Nanobody variants against a Thalassotalea STAS/SEC14 domain-containing protein

The target is a STAS/SEC14 domain-containing protein from Thalassotalea, or possibly one domain of it: MLNVTLQPNYGVVIFELDGQLSVQDFIHAAHKIDPYIDHAGGLKGGLVCVLGWPVWESFAAFSQHLAFIRNHHHHMAKVAIVSNSTSFKLFAPIYGTSLQCQIKCFAIDAIESGKDWILAD

The starting binder is this nanobody, numbered sequentially along its chain: EVQLVESGGGLVQPGGSLTLSCAASGFTFSDYHMAWYRQAPGKKRELVAFISRNGNAFYMDSVKGRFTISRDNAKNSVYLQMNSLRAEDTAVYYCAARPNIYLPWSWGQGTLVTVSS

Backbone model:
């Protein structure tokens, strides 16, 4: 399940990765954020909250996840990755293309620090 | 209005067990993430265990293997099973709820757990 919350007043999107991911999850995510990106020219950043390791329900879901990253990373200046997992440093290779945004990791109980970091500057 | 009522705290000897319960009302329980926090005297409130709305749980290192968080959406309740209790587990334990990870927690009133010989 991928939950998407847009905060248009701050230019921030929150993604909650919580277990199994489907093709429809990424289609719904794009439908939520693309109108804002089109009107505002992009996002200040995204919070990616890893609540459970992503388990893709199909190869199509995995392919859609990669396409979503490819199509959206240019539109986010900063990405805060939020997890209290010891696999925290394994999360960075999920974005293992040439980085066009800043990425920083935060503990789950430090999510306000992640938002503050996105909004700085 | 989010309402959270903790119970099950008490005095227990080291190595003992307790089960904390949190009864929730005033919101759609299955849509919320739940957590247990604790605050020892003179210390900051710290996360103990978290359970997502979908049932994915994780724990602070100091309680892994000893504590288990669970939720029952039919009973609008979250539980903390605490085993192998130690003196350093003495704290007021708080139930917490939020509809997504970004929003502030809503807090219960807390239940005291004392681990003492």
């Amino acid at each position: 399940m991928l939950n998407v919350t847009l905060q248009p007043n701050y230019g921030v999107v929150i993604f909650e990765l919580d277990g199994q991911l489907s093709v429809q999850d990424f289609i719904h995510a794009a439908h939520k954020i693309d109108p804002y990106i089109d009107h505002a020219g992009g996002l200040k950043g995204g919070l990616v909250c890893v609540l459970g390791w992503p388990v893709w329900e199909s190869f199509a879901a995995f392919s859609q996840h990669l396409a979503f990253i490819r199509n959206h990373h240019h539109h986010m200046a900063k990405v805060a990755i939020v997890s209290n997992s010891t696999s925290f440093k394994l999360f960075a290779p999920i974005y293992g293309t040439s980085l066009q945004c800043q990425i920083k990791c935060f503990a789950i109980d430090a999510i306000e620090s992640g938002k503050d970091w996105i909004l700085a500057d | 209005e989010v309402q959270l009522v903790e119970s099950g705290g008490g005095l227990v000897q080291p190595g003992g067990s307790l089960t904390l319960s949190c009864a929730a009302s005033g919101f759609t329980f299955s849509d919320y993430h739940m957590a247990w926090y604790r605050q020892a005297p003179g210390k900051k409130r710290e996360l103990v265990a978290f359970i997502s709305r979908n049932g994915n749980a994780f724990y602070m290192d100091s309680v892994k293997g000893r504590f288990t968080i669970s939720r029952d959406n039919a009973k609008n309740s979250v539980y903390l099973q605490m085993n192998s209790l130690r003196a350093e587990d003495t704290a007021v334990y708080y139930c917490a709820a939020r509809p997504n990870i970004y929003l502030p927690w809503s807090w219960g009133q807390g239940t005291l757990v004392t681990v003492s010989s």

Every structure and every effect on binding described here is a computed prediction, not a measurement.

The binder's F50 rests against target L51, and its R53, also in CDR2, forms a salt bridge with target E16. Would F50I/R53N bind any differently from the starting design? Yes, far more weakly by prediction. No reliable bound arrangement emerges, so the loss cannot be traced to either mutation. The starting design remains the parent, the best so far and the basis for the next design.

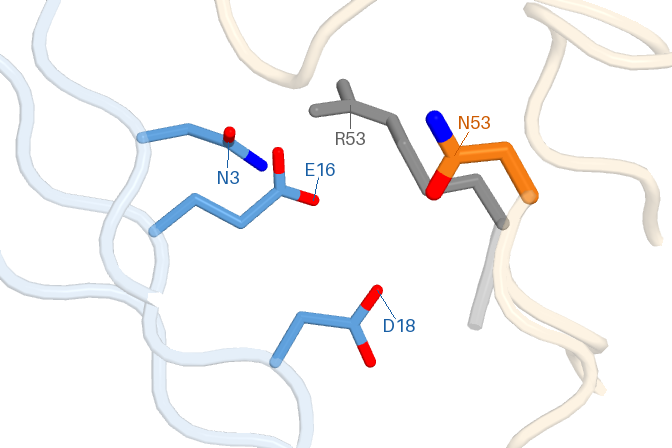
R53N is shown near target N3, E16 and D18, with the old side chain gray, the new one orange and target residues blue. The close-ups each come from a single predicted structure, whose polar contacts are dashed; a bond that most other predictions lack is treated as absent in the text.

In CDR3, I101 makes a backbone hydrogen bond to target E16 and nestles among E16, C49, L51, I108 and I111. Does I101L make the binder less effective? No, it is predicted to be more effective, and becomes the parent. Leucine keeps the hydrogen bond and the contacts with target C49, L51 and I111. Binder M60 now meets target D109, and binder Y102 gains a backbone hydrogen bond to target K115, so the differently branched side chain may let the binder settle better.

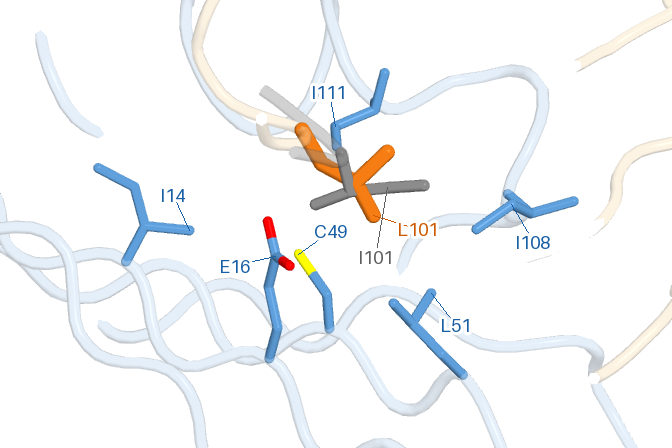
I101L is shown among target E16, C49, L51, I108 and I111.

Target E16 takes a hydrogen bond from the binder's H33, in CDR1, as well as the salt bridge from R53. Would I regret ordering H33K/R53L? Probably, since predicted binding gets worse. K33 takes over the salt bridge, while L53 only grazes target D18. A charge at position 33 apparently cannot stand in for the original pair.

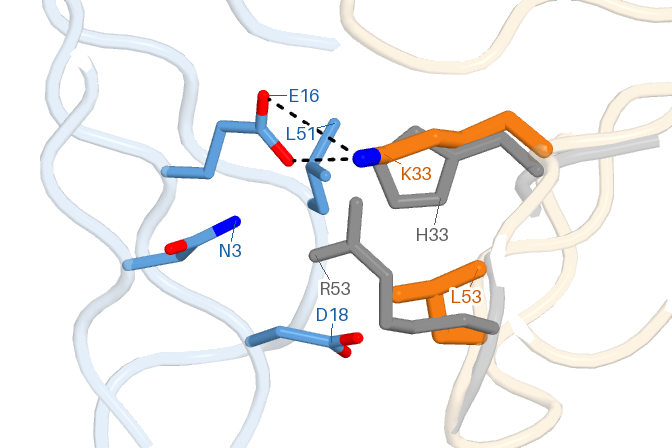
H33K/R53L is shown near target N3, E16, D18 and L51.

H33R alone replaces the histidine that hydrogen-bonds to target E16. Is binding tighter, looser or the same? Looser, as modelled. R33 forms a salt bridge with E16, but the binder's R53 loses its own, and L101 loses its backbone hydrogen bond there. The long arginine seems to crowd out the glutamate's other partners.

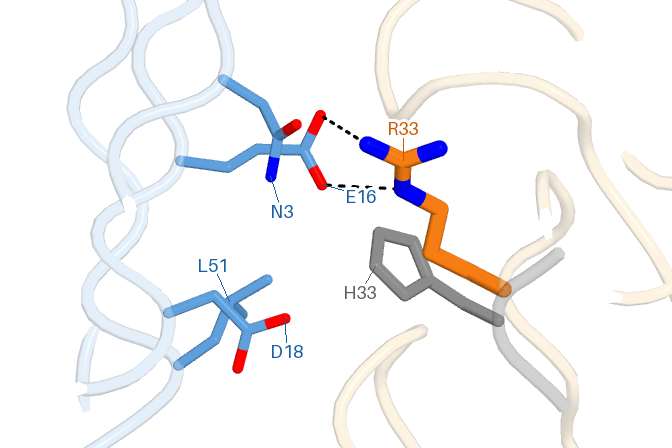
H33R is shown near target E16, D18 and L51.

The binder's N56, in CDR2, hydrogen-bonds to target D18 and lies against G52, while L103 in CDR3 just brushes target K115. Is N56D/L103I harmful or helpful to the complex? Very harmful, in the prediction. There is no dependable complex to inspect. Placing a negative charge beside target D18 is a plausible cause, though the mutations are not separated.

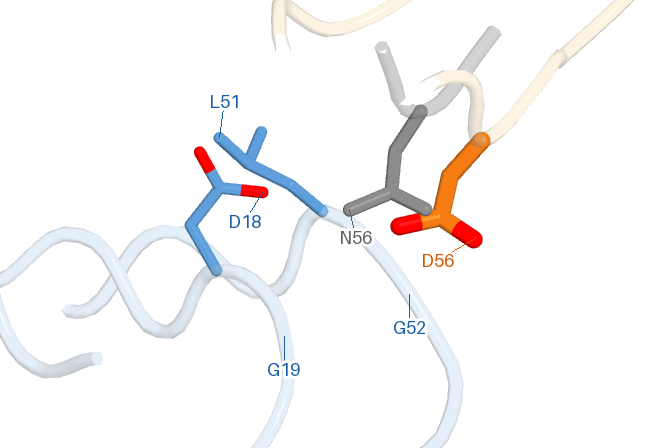
N56D is shown near target D18, G19, L51 and G52.

In CDR2, F58 leans on target L51 and N84, and in CDR3, R98 forms a salt bridge with target E112 close to the like-charged K115. How does predicted affinity change with F58W/R98Y? It falls. W58 reaches target N84, I108 and D109, but Y98 finds no lasting partner. The lost salt bridge, the bulkier ring or both could be responsible.

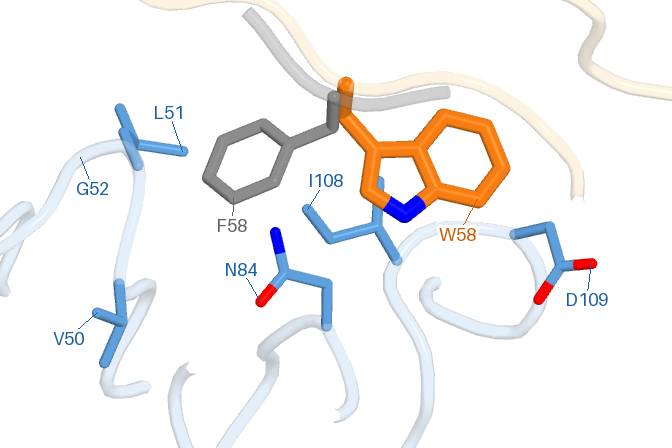
F58W is shown near target L51, N84, I108 and D109.

The binder's N54, in CDR2, hydrogen-bonds to the side chain and backbone of target D18, whereas L103 hardly reaches target K115. Would N54F/L103F bind any differently from the parent? Yes, it is expected to bind more weakly. F54 lies against target M1 and D18 without those hydrogen bonds, and F103 makes no stable contact. A nonpolar ring is probably a poor partner for the aspartate.

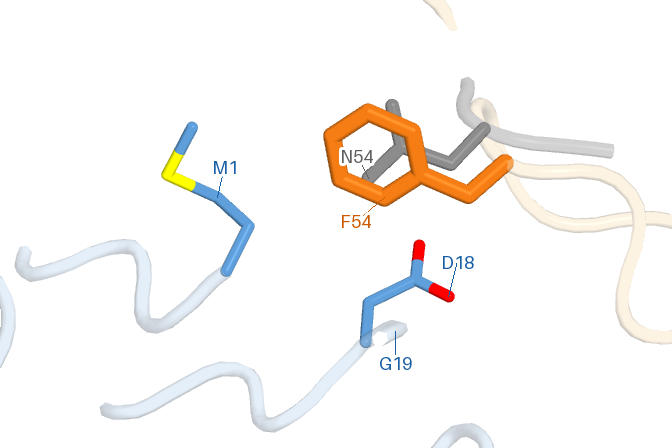
N54F is shown near target M1, D18 and G19.

Does R53N alone, replacing the arginine paired with target E16, make the binder less effective? Yes, the computed binding is weaker. N53 only skims target D18, and binder N54 loses its hydrogen bond to that residue's backbone. This acidic patch likely favors a well-placed positive charge nearby.

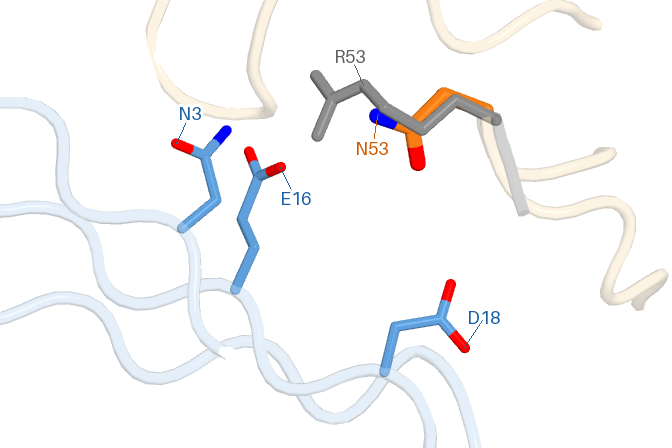
R53N is shown near target N3, E16 and D18.

The binder's F58 sits against target L51 and N84, and its N100, in CDR3, lightly touches target T5 and E16. Is F58W/N100M an order I'd regret? Probably, as predicted binding worsens. W58 hydrogen-bonds to target N84 and meets I108, and M100 rests on target N3 and E16. These new contacts do not explain the decline. Both designs with W58 lose the contact between binder M60 and target D109, but neither isolates the tryptophan.

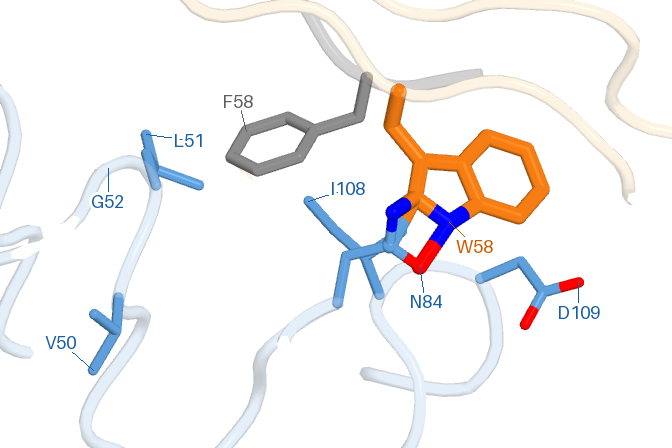
F58W is shown near target L51, N84, I108 and D109.

R53N/L103E changes the arginine that pairs with target E16 and the leucine that grazes target K115. Is the verdict tighter, looser or the same? Looser, by prediction. N53 scarcely reaches target D18, E103 has no steady partner, and binder Y102 loses contacts with target K115. R53N is unfavorable by itself, so L103E need not be to blame.

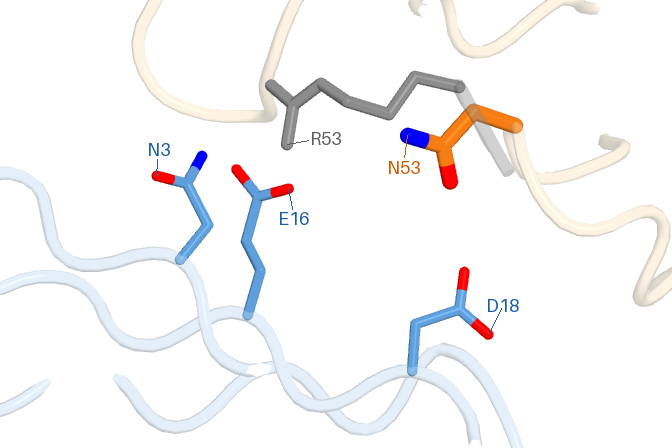
R53N is shown beside target N3, E16 and D18.

The binder's N56 engages target D18 and G52, and its R98 pairs with target E112. Does N56W/R98W help or harm the complex? It is predicted to harm it greatly. No trustworthy binding arrangement is found. Tryptophan may be too large for the space beside target G52, and removing the charge at position 98 may add to the cost.

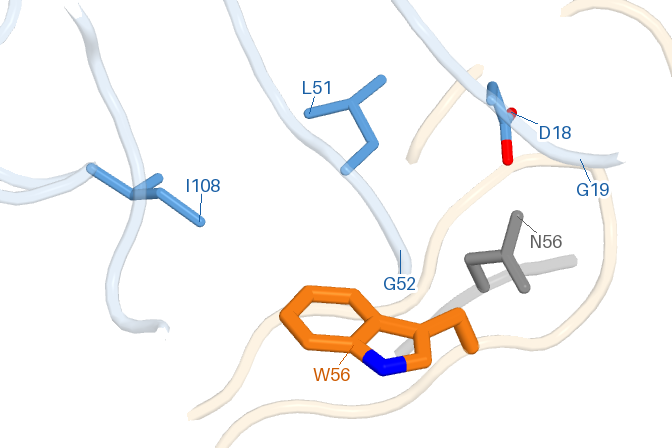
N56W is shown near target D18, G19, L51 and G52.

N56Y/L101Q replaces the asparagine bonded to target D18 and the leucine seated among target C49, L51 and I111. What happens to predicted affinity? It falls sharply. The complex is too uncertain to show why, but bulk at position 56 and a polar amide in a hydrophobic pocket are both reasonable suspects.

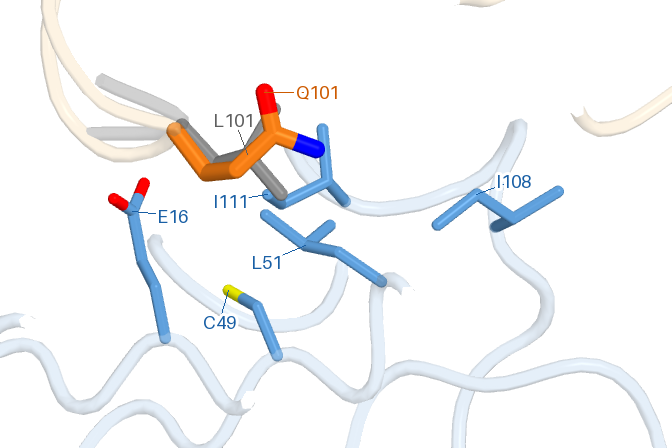
L101Q is shown among target E16, C49, L51, I108 and I111.

N56M/L101Y alters the same binder positions, one beside target D18 and G52, the other against target C49, L51 and I111. Would it bind any differently from the parent? Yes, far more weakly in the prediction, again with no reliable complex. Every design that replaces N56 fares very badly, which suggests that the asparagine matters, although each carries a second mutation.

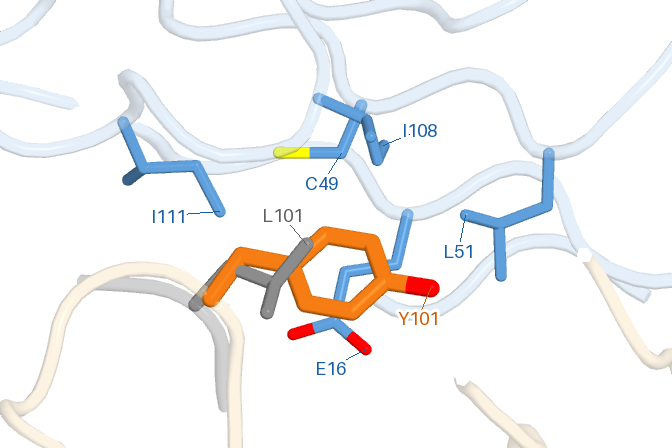
L101Y is shown among target E16, C49, L51, I108 and I111.

The binder's L103 has only a glancing contact with target K115. Does L103N make it less effective? No, it is predicted to be about equally effective, and the parent stays. N103 makes no persistent contact, so this position appears to contribute little.

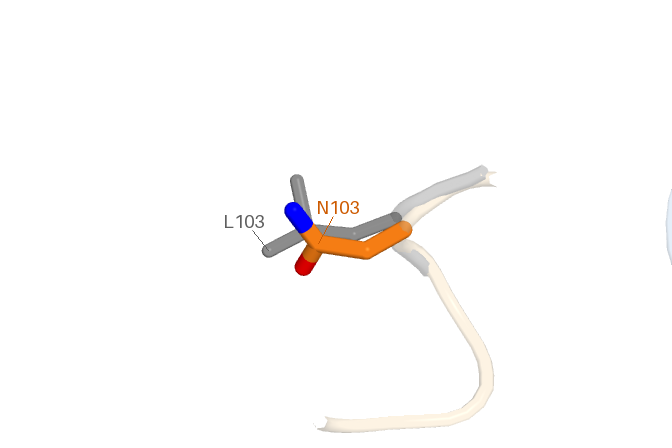
L103N is shown with no target residue close enough to be drawn.

Would I regret ordering R53K, which swaps out the arginine in the salt bridge with target E16? Not really, as predicted binding is essentially unchanged, though the mutation is not kept. K53 only brushes target N3, E16 and D18. Since lysine is tolerated and asparagine is not, positive charge in this area may matter more than the particular salt bridge.

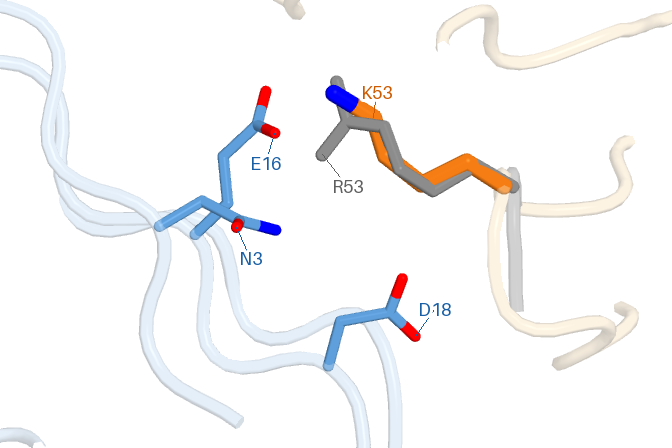
R53K is shown near target N3, E16 and D18.

In the parent, R53 pairs with target E16, and N100 just reaches target T5 and E16. Is binding with R53I/N100R tighter, looser or the same? Tighter, as modelled, and both mutations join I101L in the new parent. I53 only grazes target D18, while R100 lies along target N3 and hydrogen-bonds to it. Binder N56 gains a hydrogen bond to the backbone of target L51. The new arginine may make up for the charge removed at position 53, but neither mutation is tested alone.

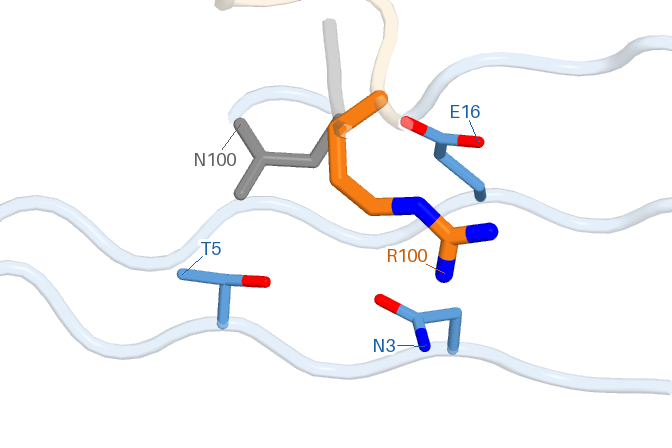
N100R is shown near target N3, T5 and E16.

The binder's Y102, in CDR3, now rests on the target's strand residues T5 and I14. Is Y102I harmful or helpful to the complex? Helpful, by prediction, and it is carried forward. I102 keeps the contact with target I14 and trades T5 for the helix residue I111. A compact aliphatic side chain probably suits the space between these isoleucines better than tyrosine does.

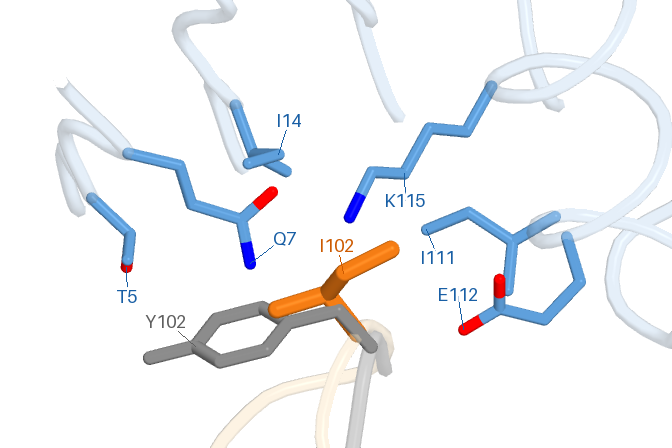
Y102I is shown near target T5, I14, I111 and K115.

The binder's F58 still lies against target L51 and N84. How does predicted affinity respond to F58H? It holds steady, and the parent keeps phenylalanine. H58 touches target L51 and I108 and hydrogen-bonds to the L51 backbone. A modestly sized ring seems sufficient here, polar or not.

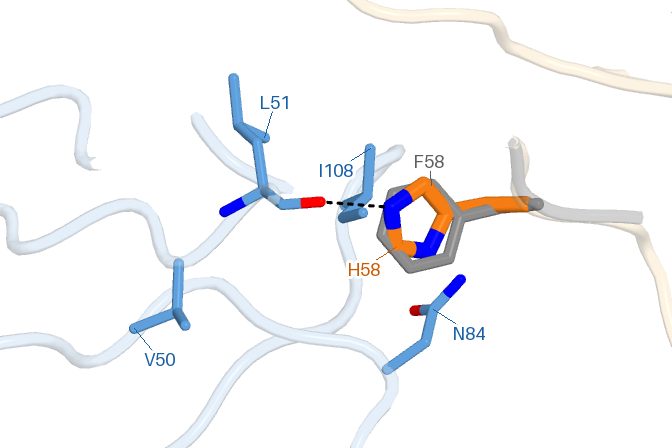
F58H is shown near target V50, L51, N84 and I108.

The binder's R100 hydrogen-bonds to target N3, and its L101 sits against target E16, C49 and L51, with a backbone hydrogen bond to E16. Would R100K/L101W bind any differently from the parent? Yes, it is expected to bind more strongly, and both mutations are kept. K100 hydrogen-bonds to target T5. W101 retains the leucine's contacts, extends to target I108 and I111, and hydrogen-bonds to the I108 backbone. The indole plausibly fills the pocket more fully while satisfying its ring NH, though its share cannot be separated from the lysine's.

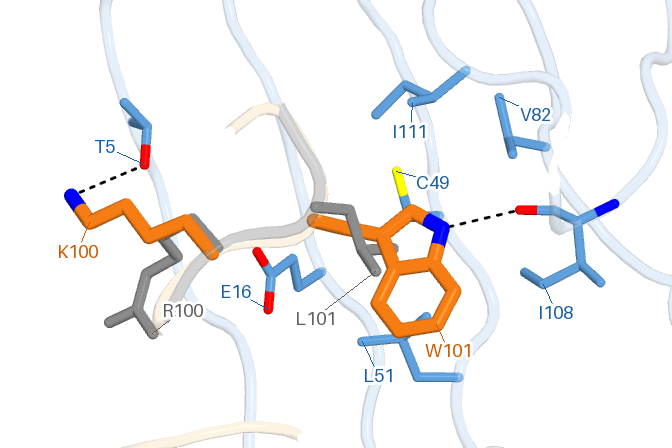
R100K/L101W is shown among target T5, E16, C49, L51, I108 and I111.

Which design is best overall? The one carrying R53I/N100K/I101W/Y102I relative to the start. It is predicted to bind far better than the starting design, with a confidently modelled interface: EVQLVESGGGLVQPGGSLTLSCAASGFTFSDYHMAWYRQAPGKKRELVAFISINGNAFYMDSVKGRFTISRDNAKNSVYLQMNSLRAEDTAVYYCAARPKWILPWSWGQGTLVTVSS

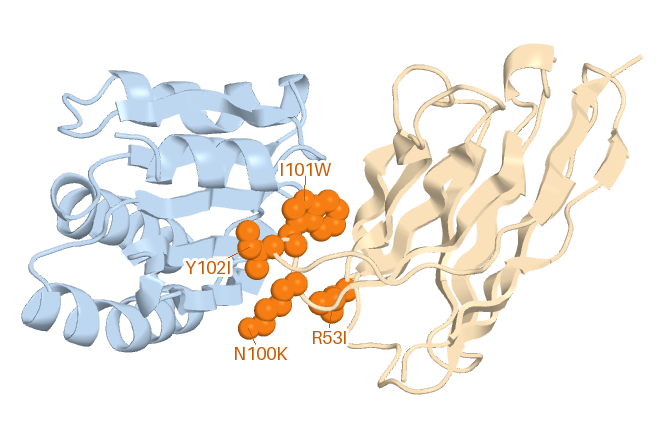
The whole final complex is shown with the target pale blue, the binder pale orange and the side chains that differ from the start as orange spheres.

What does this target want from a binder? The predictions favor a hydrophobic CDR3 anchor between the target's strands and helix. Binder position 101 fills the pocket lined by target C49, L51, I108 and I111 while its backbone bonds to E16. Leucine does better there than isoleucine, and the best design has tryptophan. Beside it, isoleucine is favored over tyrosine at position 102, against target I14 and I111. The leading designs also have lysine or arginine at position 100, hydrogen-bonding to target T5 or N3.

Around that anchor, the predictions favor compact polar partners for the target's acids: binder H33 for E16, and binder S52, N54 and N56 for D18. The best design keeps F50 against target L51 and I108, and position 58 accepts phenylalanine or histidine. Position 53 seems to prefer a positive charge unless position 100 supplies one, while position 103 appears permissive.

The predictions argue against arginine at binder position 33 and against simply removing the charge at 53. On the less certain evidence of paired mutations, they also disfavor replacing N56, and placing lysine at 33, isoleucine at 50, phenylalanine at 54, tryptophan at 58, an aromatic residue at 98, or glutamine or tyrosine at 101.